Designing a nanobody against the UPF0125 protein Metme_0597

The target is the UPF0125 protein Metme_0597, from Gammaproteobacteria: MANDVIAVEVAYATPQRQAIIAVTLPADSTAEQAIRASGILREFPEIDLSVQEIGIFGSACKRDKTIADGDRVEIYRPLVQDPMEARRNRVRK

The starting nanobody, numbered sequentially along its chain, is: EVQLLESGGGEVQPGGSLRLSCAASGFTVSTNVLSWYRQAPGKQREWVSTIANEGLTFYAESVKGRFTISRDNAKNTLYLQMSSLRAEDTAVYYCAKEKYGRVGTRTDVKPDFYWGQGTLVTVKP

Predicted structure:
């Protein structure tokens, strides 16, 4: 009964803005459910889960990964803002 | 200031129905994670249901299929529709708002809530 829910954090950061949002969810929730339930996608409408990787404690995971109490689900910045990727694309021309 | 005011509790026979309301002020129900908890006499407070962003809803196994959480954004009000009530549903029901959407740069995860005063539901034998 009291252990039917877990408390997790959902995190996203850019150089200018950051959020860590706590949310309470059922024990069988997925990383994607945590992200959507937190409201972080409304706060950062630029996030696109189809292209951005996510992780738990620094390790990449799938959107359907079942989360545990105390987990932090992290959304990683998009690759298109990676300076190394931009440099590689210029060099090929 | 955040305020939550529950209403709609009362006495009901087994198998009966009630709708609980939680009038909210100081925040917008449509953009917040809101929950119902309950506490039976002599027991710890237990989670019942949550409505979250993107319309996601979650239920404790003991109430799944019998209770429905919803909100009316125009009235800034959270609801719990309870049906097929049983004696074990007798409790004080509280609505709760997650105190943090944002925890800043802190790394600890601690559930924290604003609570209403509660409304009593009694399911008579």
């Amino acid at each position: 009964m009291a252990n039917d829910v877990i408390a997790v954090e959902v995190a996203y950061a850019t150089p200018q803005r950051q959020a860590i949002i706590a949310v309470t969810l059922p024990a069988d929730s997925t990383a994607e459910q945590a992200i959507r339930a937190s409201g972080i996608l409304r706060e950062f409408p630029e996030i696109d889960l189809s292209v951005q990787e996510i992780g738990i404690f620094g390790s990449a995971c799938k959107r359907d990964k079942t989360i545990a109490d105390g987990d932090r689900v992290e959304i990683y910045r998009p690759l298109v803002q990676d300076p190394m990727e931009a440099r590689r694309n210029r060099v090929r021309k | 200031e955040v305020q939550l005011l529950e209403s709609g509790g009362g006495e009901v026979q087994p198998g009966g129905s009630l709708r609980l309301s939680c009038a909210a002020s100081g925040f917008t129900v449509s953009t917040n994670v809101l929950s119902w908890y309950r506490q039976a006499p002599g027991k710890q407070r237990e989670w019942v249901s949550t409505i979250a962003n993107e319309g996601l809803t979650f239920y404790a196994e003991s109430v799944k299929g019998r209770f429905t959480i919803s909100r009316d954004n125009a009235k800034n009000t959270l609801y719990l529709q309870m049906s097929s009530l049983r004696a074990e549903d007798t409790a004080v029901y509280y609505c709760a708002k997650e105190k943090y959407g944002r925890v800043g740069t802190r790394t600890d995860v601690k559930p924290d809530f604003y609570w209403g005063q509660g409304t009593l539901v009694t399911v008579k034998p």

All structures and binding changes here are computed, not measured.

What does F58→L do in the nanobody's CDR2 loop, where phenylalanine rests against the target's L25 and P26?

Prediction: Computed binding goes down sharply from the start, and no reliable complex emerges. Leucine is still hydrophobic, but it probably cannot cover this patch as a broad, flat ring does.

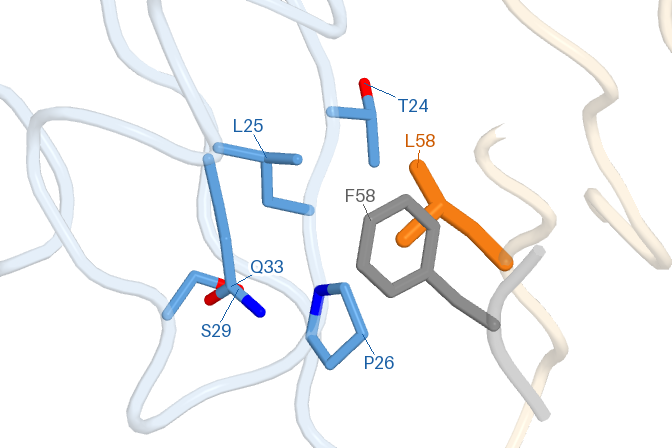
F58→L near target L25, P26 and Q33, with the old side chain gray, the new one orange and target residues blue. Here and below, any dashes link polar atoms that lie close in one sampled model; a bond that most other predictions lack is treated as absent in the text.

Nearby, the binder's L56 lies against R36 and A37 on a target helix. How does L56→W fare?

Prediction: The mutant scores far below the starting design, and its placement is uncertain. Tryptophan may be too bulky for the space beside the helix.

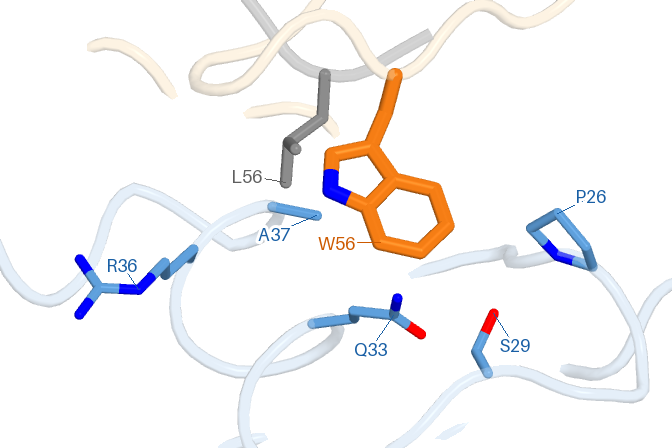
L56→W beside target Q33, R36 and A37.

What happens with R102→H, G104→M and T107→H in CDR3? R102 forms a salt bridge with target E43, touches A19 and hydrogen-bonds to the Q18 backbone. G104 grazes target I20, and T107 has no steady partner.

Prediction: The predicted effect is strongly negative. With no trustworthy structure, the cause is unclear, though replacing a flexible glycine could restrict the loop's shape.

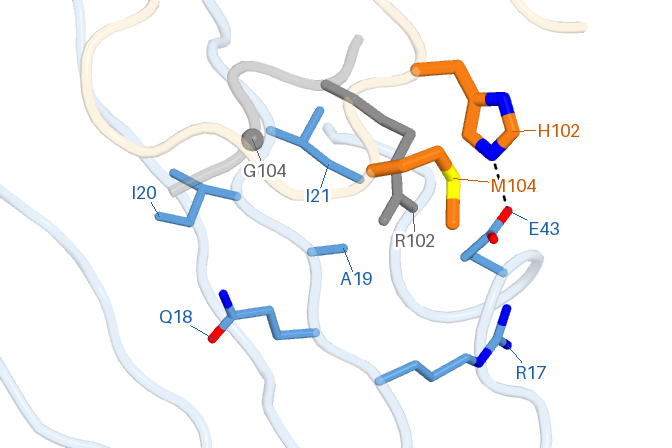
R102→H and G104→M with target Q18, A19, I20 and E43.

How about V33→A, G101→F and R102→G? V33, in CDR1, sits against target V23. G101 skims target I20, I21 and A22, while R102 reaches target Q18, A19 and E43.

Prediction: Computed binding falls steeply, leaving no clear binding mode. Trimming two side chains may sacrifice contacts, and a ring at 101 may crowd the target strand, but these effects cannot be separated.

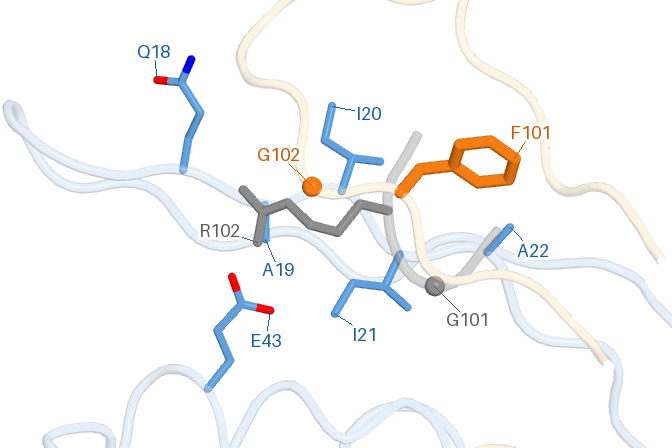
G101→F and R102→G laid onto the earlier pose, with target Q18 through A22 and E43.

What if V33→A comes with R106→K and V109→E? Besides V33's contact with target V23, this involves R106's backbone hydrogen bond to target R72 and V109's seat on target A7, V8 and E9.

Prediction: This mutant also lands far below the start, without a dependable pose. One plausible contributor is glutamate at 109, which would bring a negative charge to a partly nonpolar patch beside the target's own E9.

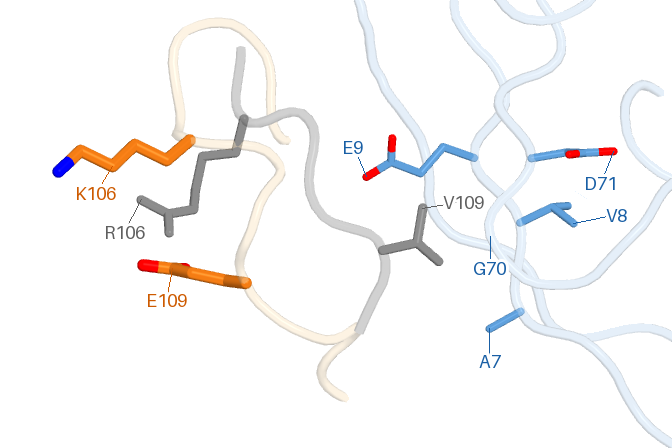
R106→K and V109→E near target A7, V8 and E9.

The binder's E98 touches target V23 and hydrogen-bonds to both the backbone and side chain of T24. D108 has no lasting contact, and V109 covers target A7 through E9. What follows from E98→D, D108→R and V109→P?

Prediction: Computed binding goes down a long way, and the docking is unresolved. Proline's constrained backbone or the charge reversal at 108 might distort CDR3, though no replacement is tested alone.

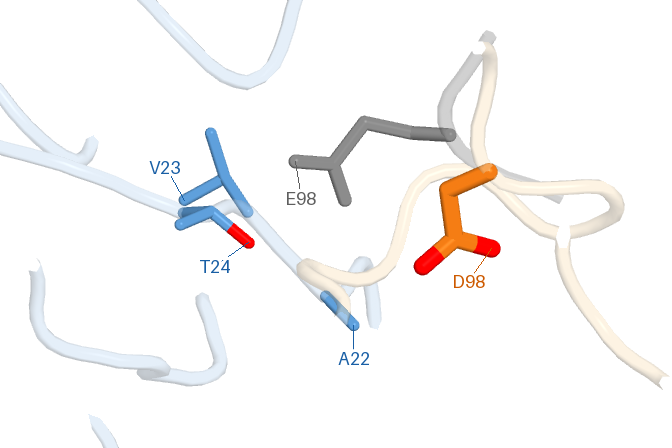
E98→D overlaid on the earlier pose, beside target A22, V23 and T24.

Where do N53→D, R102→F and V103→S lead? N53 nestles against target A37 and G39, hydrogen-bonding to the A37 backbone and R42. R102 meets target Q18, A19 and E43, and V103 lies against target I20, their backbones hydrogen-bonded.

Prediction: The effect is negative and large, with no convincing complex. Aspartate lacks asparagine's side-chain hydrogen-bond donor, and serine offers less nonpolar surface than valine, so several contacts may suffer together.

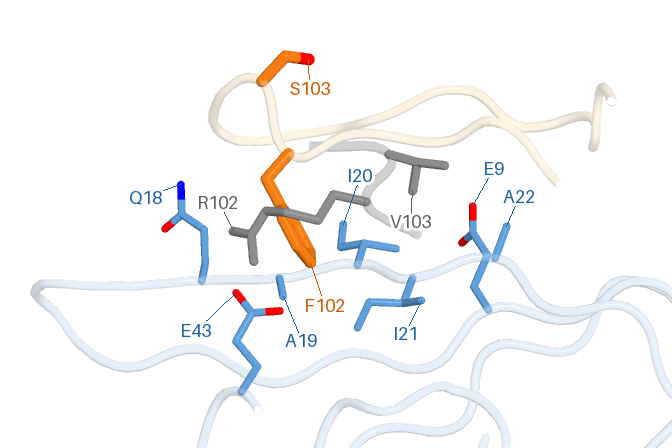
R102→F and V103→S placed on the earlier pose, with target Q18, A19, I20 and E43.

What comes of combining A52→L, F58→L and G101→F? A52 tucks against target A37, F58 covers target L25 and P26, and G101 brushes target I20 through A22.

Prediction: The mutant scores far below the start, which remains the best design so far. Its geometry is uncertain. F58→L was damaging alone and could account for the drop, so the other two replacements are hard to judge.

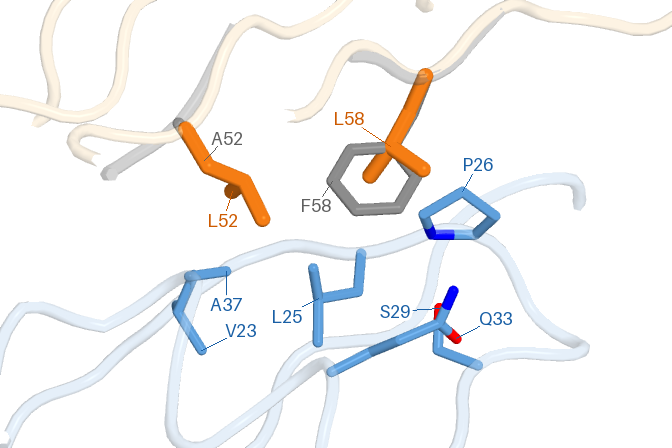
F58→L and A52→L on the earlier pose, near target L25, P26 and A37.

In CDR3, Y100 makes only glancing contact with target A22. What does Y100→W change?

Prediction: Computed binding goes up. Tryptophan settles against target I21, probably because its larger ring system reaches nonpolar surface that tyrosine misses. W100 is carried forward in the best design so far.

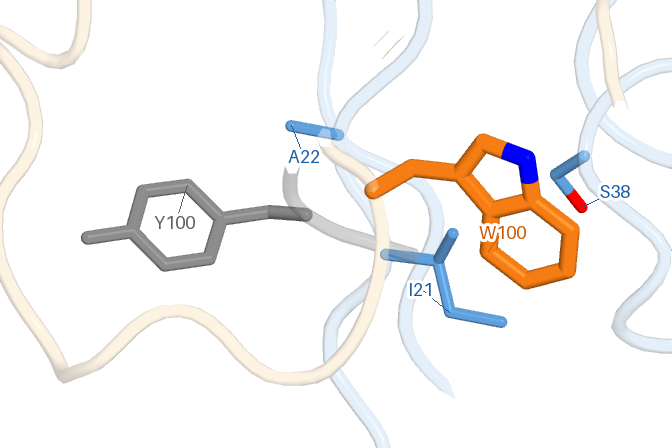
Y100→W with target I21, A22 and S38.

Back in CDR2, E54 leans on target R36 and forms a salt bridge with it. How does E54→V compare?

Prediction: It scores far below the best design so far and cannot be placed reliably. Valine is short and uncharged, so losing the pairing with arginine is the likely cost.

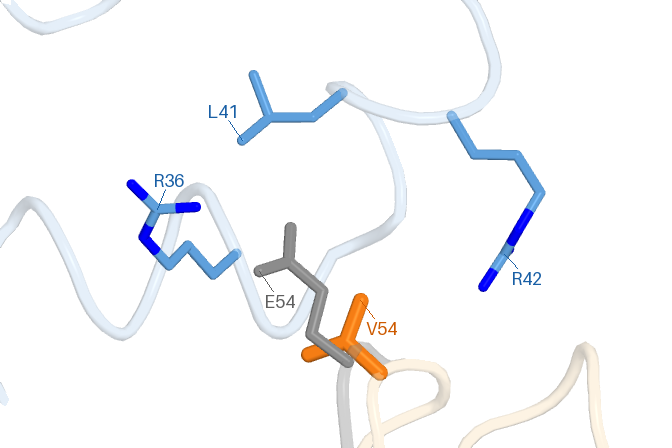
E54→V superimposed on the earlier pose, beside target R36, L41 and R42.

What about N53→E, F58→N and R102→F? N53 engages target A37, G39 and R42, and F58 rests on target L25 and P26. In the current design, R102 just hydrogen-bonds to the target's Q18 backbone.

Prediction: Computed binding drops heavily, and no arrangement stands out as credible. Losing the ring at 58 is a reasonable suspect, given F58→L, but either other replacement could contribute.

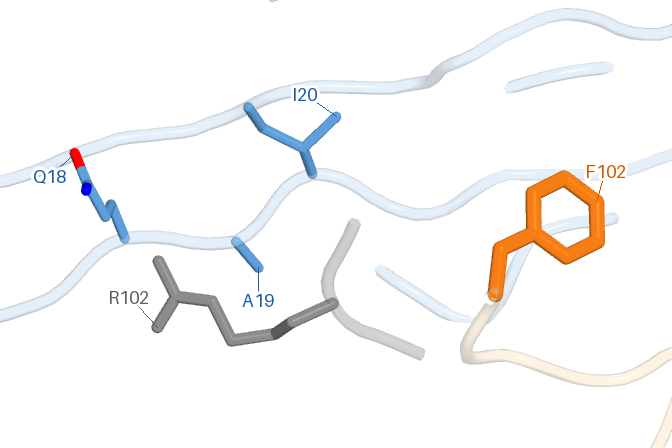
R102→F mapped onto the earlier pose, with target Q18, A19 and I20.

The binder's W100 now contacts target I21, while G101 skims target I20 through A22 and R106 only grazes target E9 and R72. What do W100→T, G101→S and R106→I do?

Prediction: The predicted effect is negative. The nanobody shifts, T100 finds no steady partner, and S101 and I106 merely brush target I20. Losing the large aromatic surface at 100 may be part of the reason.

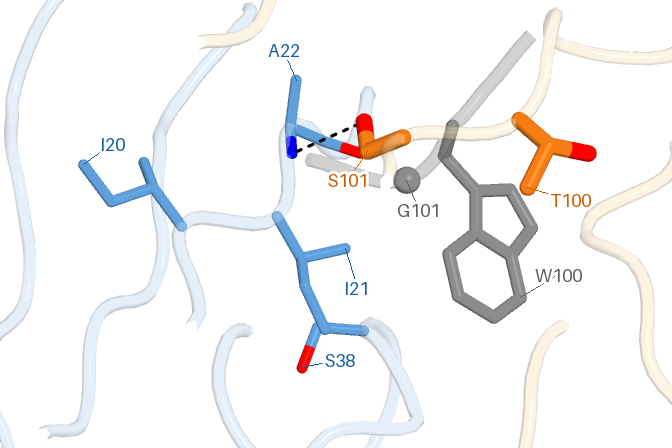
W100→T and G101→S near target I20, I21 and A22.

How does the design respond to T31→D, V33→L and G101→Y? In CDR1, T31 lies against target R42, and V33 now lightly touches target V23 and A37. G101 still skirts target I20 through A22.

Prediction: Computed binding goes far down, with no well-defined complex to inspect. Any attraction between aspartate and the target's arginine seems insufficient, perhaps because the larger residues at 33 and 101 obstruct a close approach.

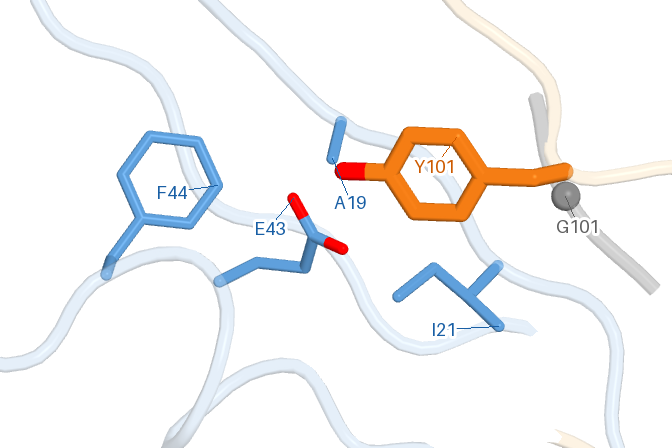
G101→Y among target A19, I21, E43 and F44.

Near the end of CDR3, F113 presses against target T24. What is the effect of F113→H?

Prediction: It is strongly negative. H113 holds no steady contact, and W100 loses target I21, although G101 gains a backbone hydrogen bond with target A22. Phenylalanine may support the loop in a way that the smaller, more polar histidine cannot.

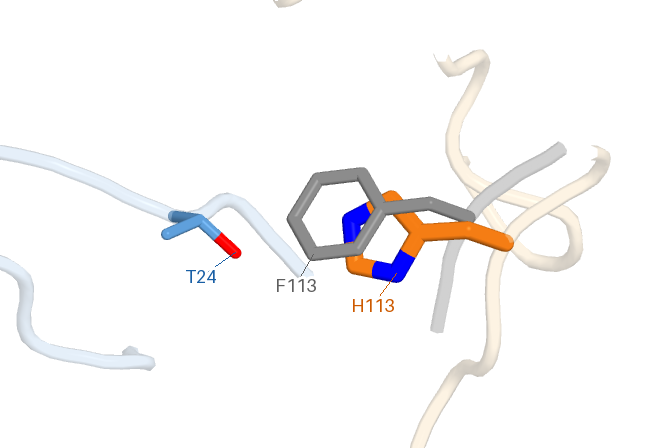
F113→H beside target T24.

What happens with E98→D, R102→H and R106→S together? E98 touches target V23 and hydrogen-bonds to T24, R102 bonds to the target's Q18 backbone, and R106 hardly reaches target E9 and R72.

Prediction: This mutant scores far above the best design so far, and all three replacements are carried forward. D98 keeps the hydrogen bonds to target T24 but gives up V23. H102 fits against target I21 and E43, hydrogen-bonding to the latter, and S106 hydrogen-bonds to target R72. Elsewhere, W100 moves from target I21 to A22, G101 forms a backbone hydrogen bond with that alanine, and P111 gains contact with target V5.

Shorter side chains may let CDR3 sit closer to the target strand, and serine removes a positive charge near target R72. No single replacement can take the credit. E98→D and R102→H both appeared in poorly scoring mutants, which suggests that the surrounding sequence matters.

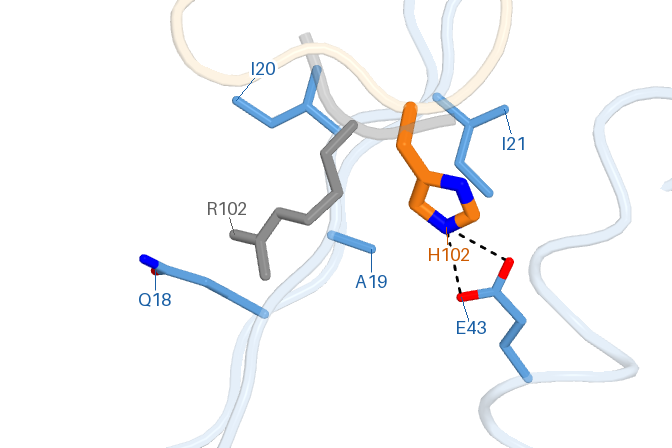
R102→H with target Q18, A19, I21 and E43.

From here, what do T31→I, W100→Y and H102→E bring? T31 contacts target R42, W100 rests on target A22, and H102 engages target I21 and E43.

Prediction: Computed binding goes down sharply. I31 and Y100 keep the same partners, but E102 only grazes target I21. The pose shifts, D98 no longer nestles against target T24, and V103 loses its packing and backbone bond with target I20. Repulsion between E102 and target E43 is a plausible cause, though it is not isolated.

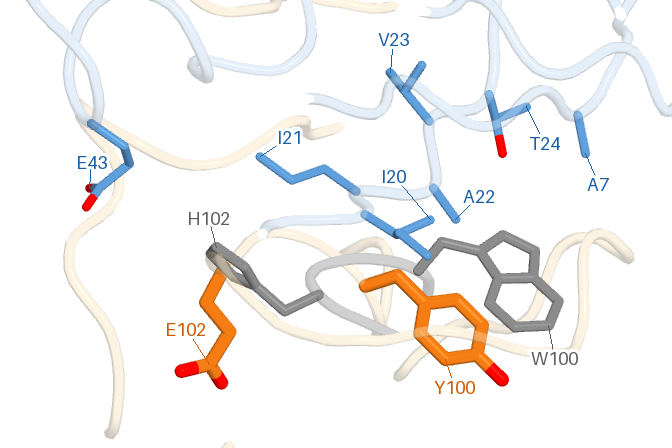
W100→Y and H102→E near target I20, I21, A22 and E43.

The binder's V109 sits on target A7, V8, E9 and A22. How does V109→L fare?

Prediction: Computed binding is essentially unchanged, and valine stays. Leucine touches the same residues, suggesting that this patch accommodates either aliphatic side chain.

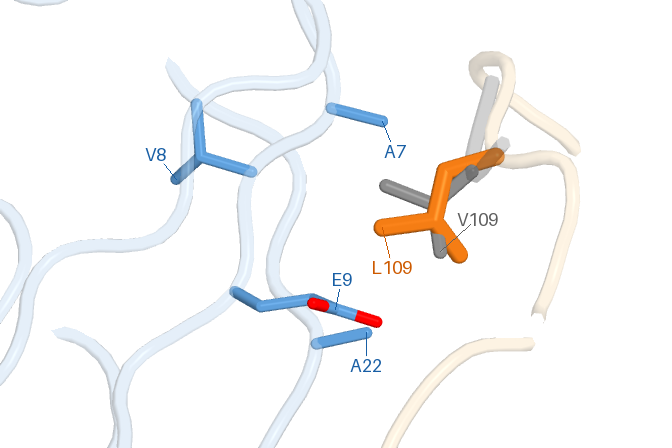
V109→L against target A7, V8, E9 and A22.

The best design overall carries E98→D, Y100→W, R102→H and R106→S. It has a confidently predicted interface and scores far above the start: EVQLLESGGGEVQPGGSLRLSCAASGFTVSTNVLSWYRQAPGKQREWVSTIANEGLTFYAESVKGRFTISRDNAKNTLYLQMSSLRAEDTAVYYCAKDKWGHVGTSTDVKPDFYWGQGTLVTVKP

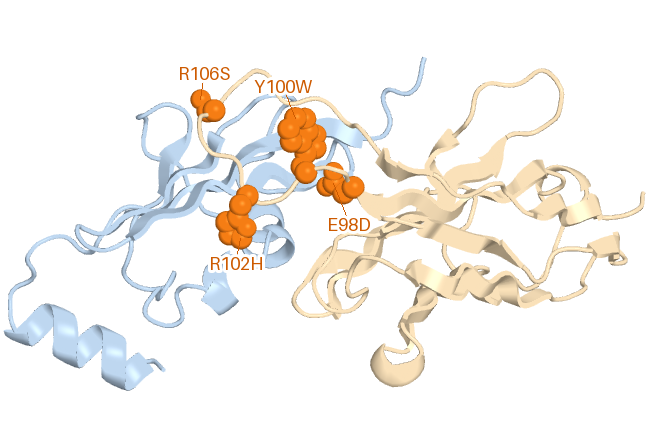
The final complex, with the target pale blue, the binder pale orange and side chains that differ from the start as orange spheres.

For this target, the predictions favor a CDR3 that runs along the target strand from I20 to T24, with backbone hydrogen bonds from the binder's G101 and V103. Single replacements support tryptophan at 100, phenylalanine at 113, and either valine or leucine at 109. As a group, compact polar residues also score well: D98 facing target T24, H102 facing target E43 and S106 facing target R72.

In CDR2, the predictions favor an aromatic F58 over target L25 and P26, a moderately sized L56 against the helix, and an acidic E54 paired with target R36. The modelled interface also retains N53's hydrogen bonds to target A37 and R42, and the untested framework residue W47 on target V5 and P26.

The clearest things to avoid are leucine at 58, tryptophan at 56, valine at 54 and histidine at 113. Bulky rings at 101 and glutamate at 102 or 109 also look unfavorable for predicted binding, although that evidence comes only from mutants with several replacements.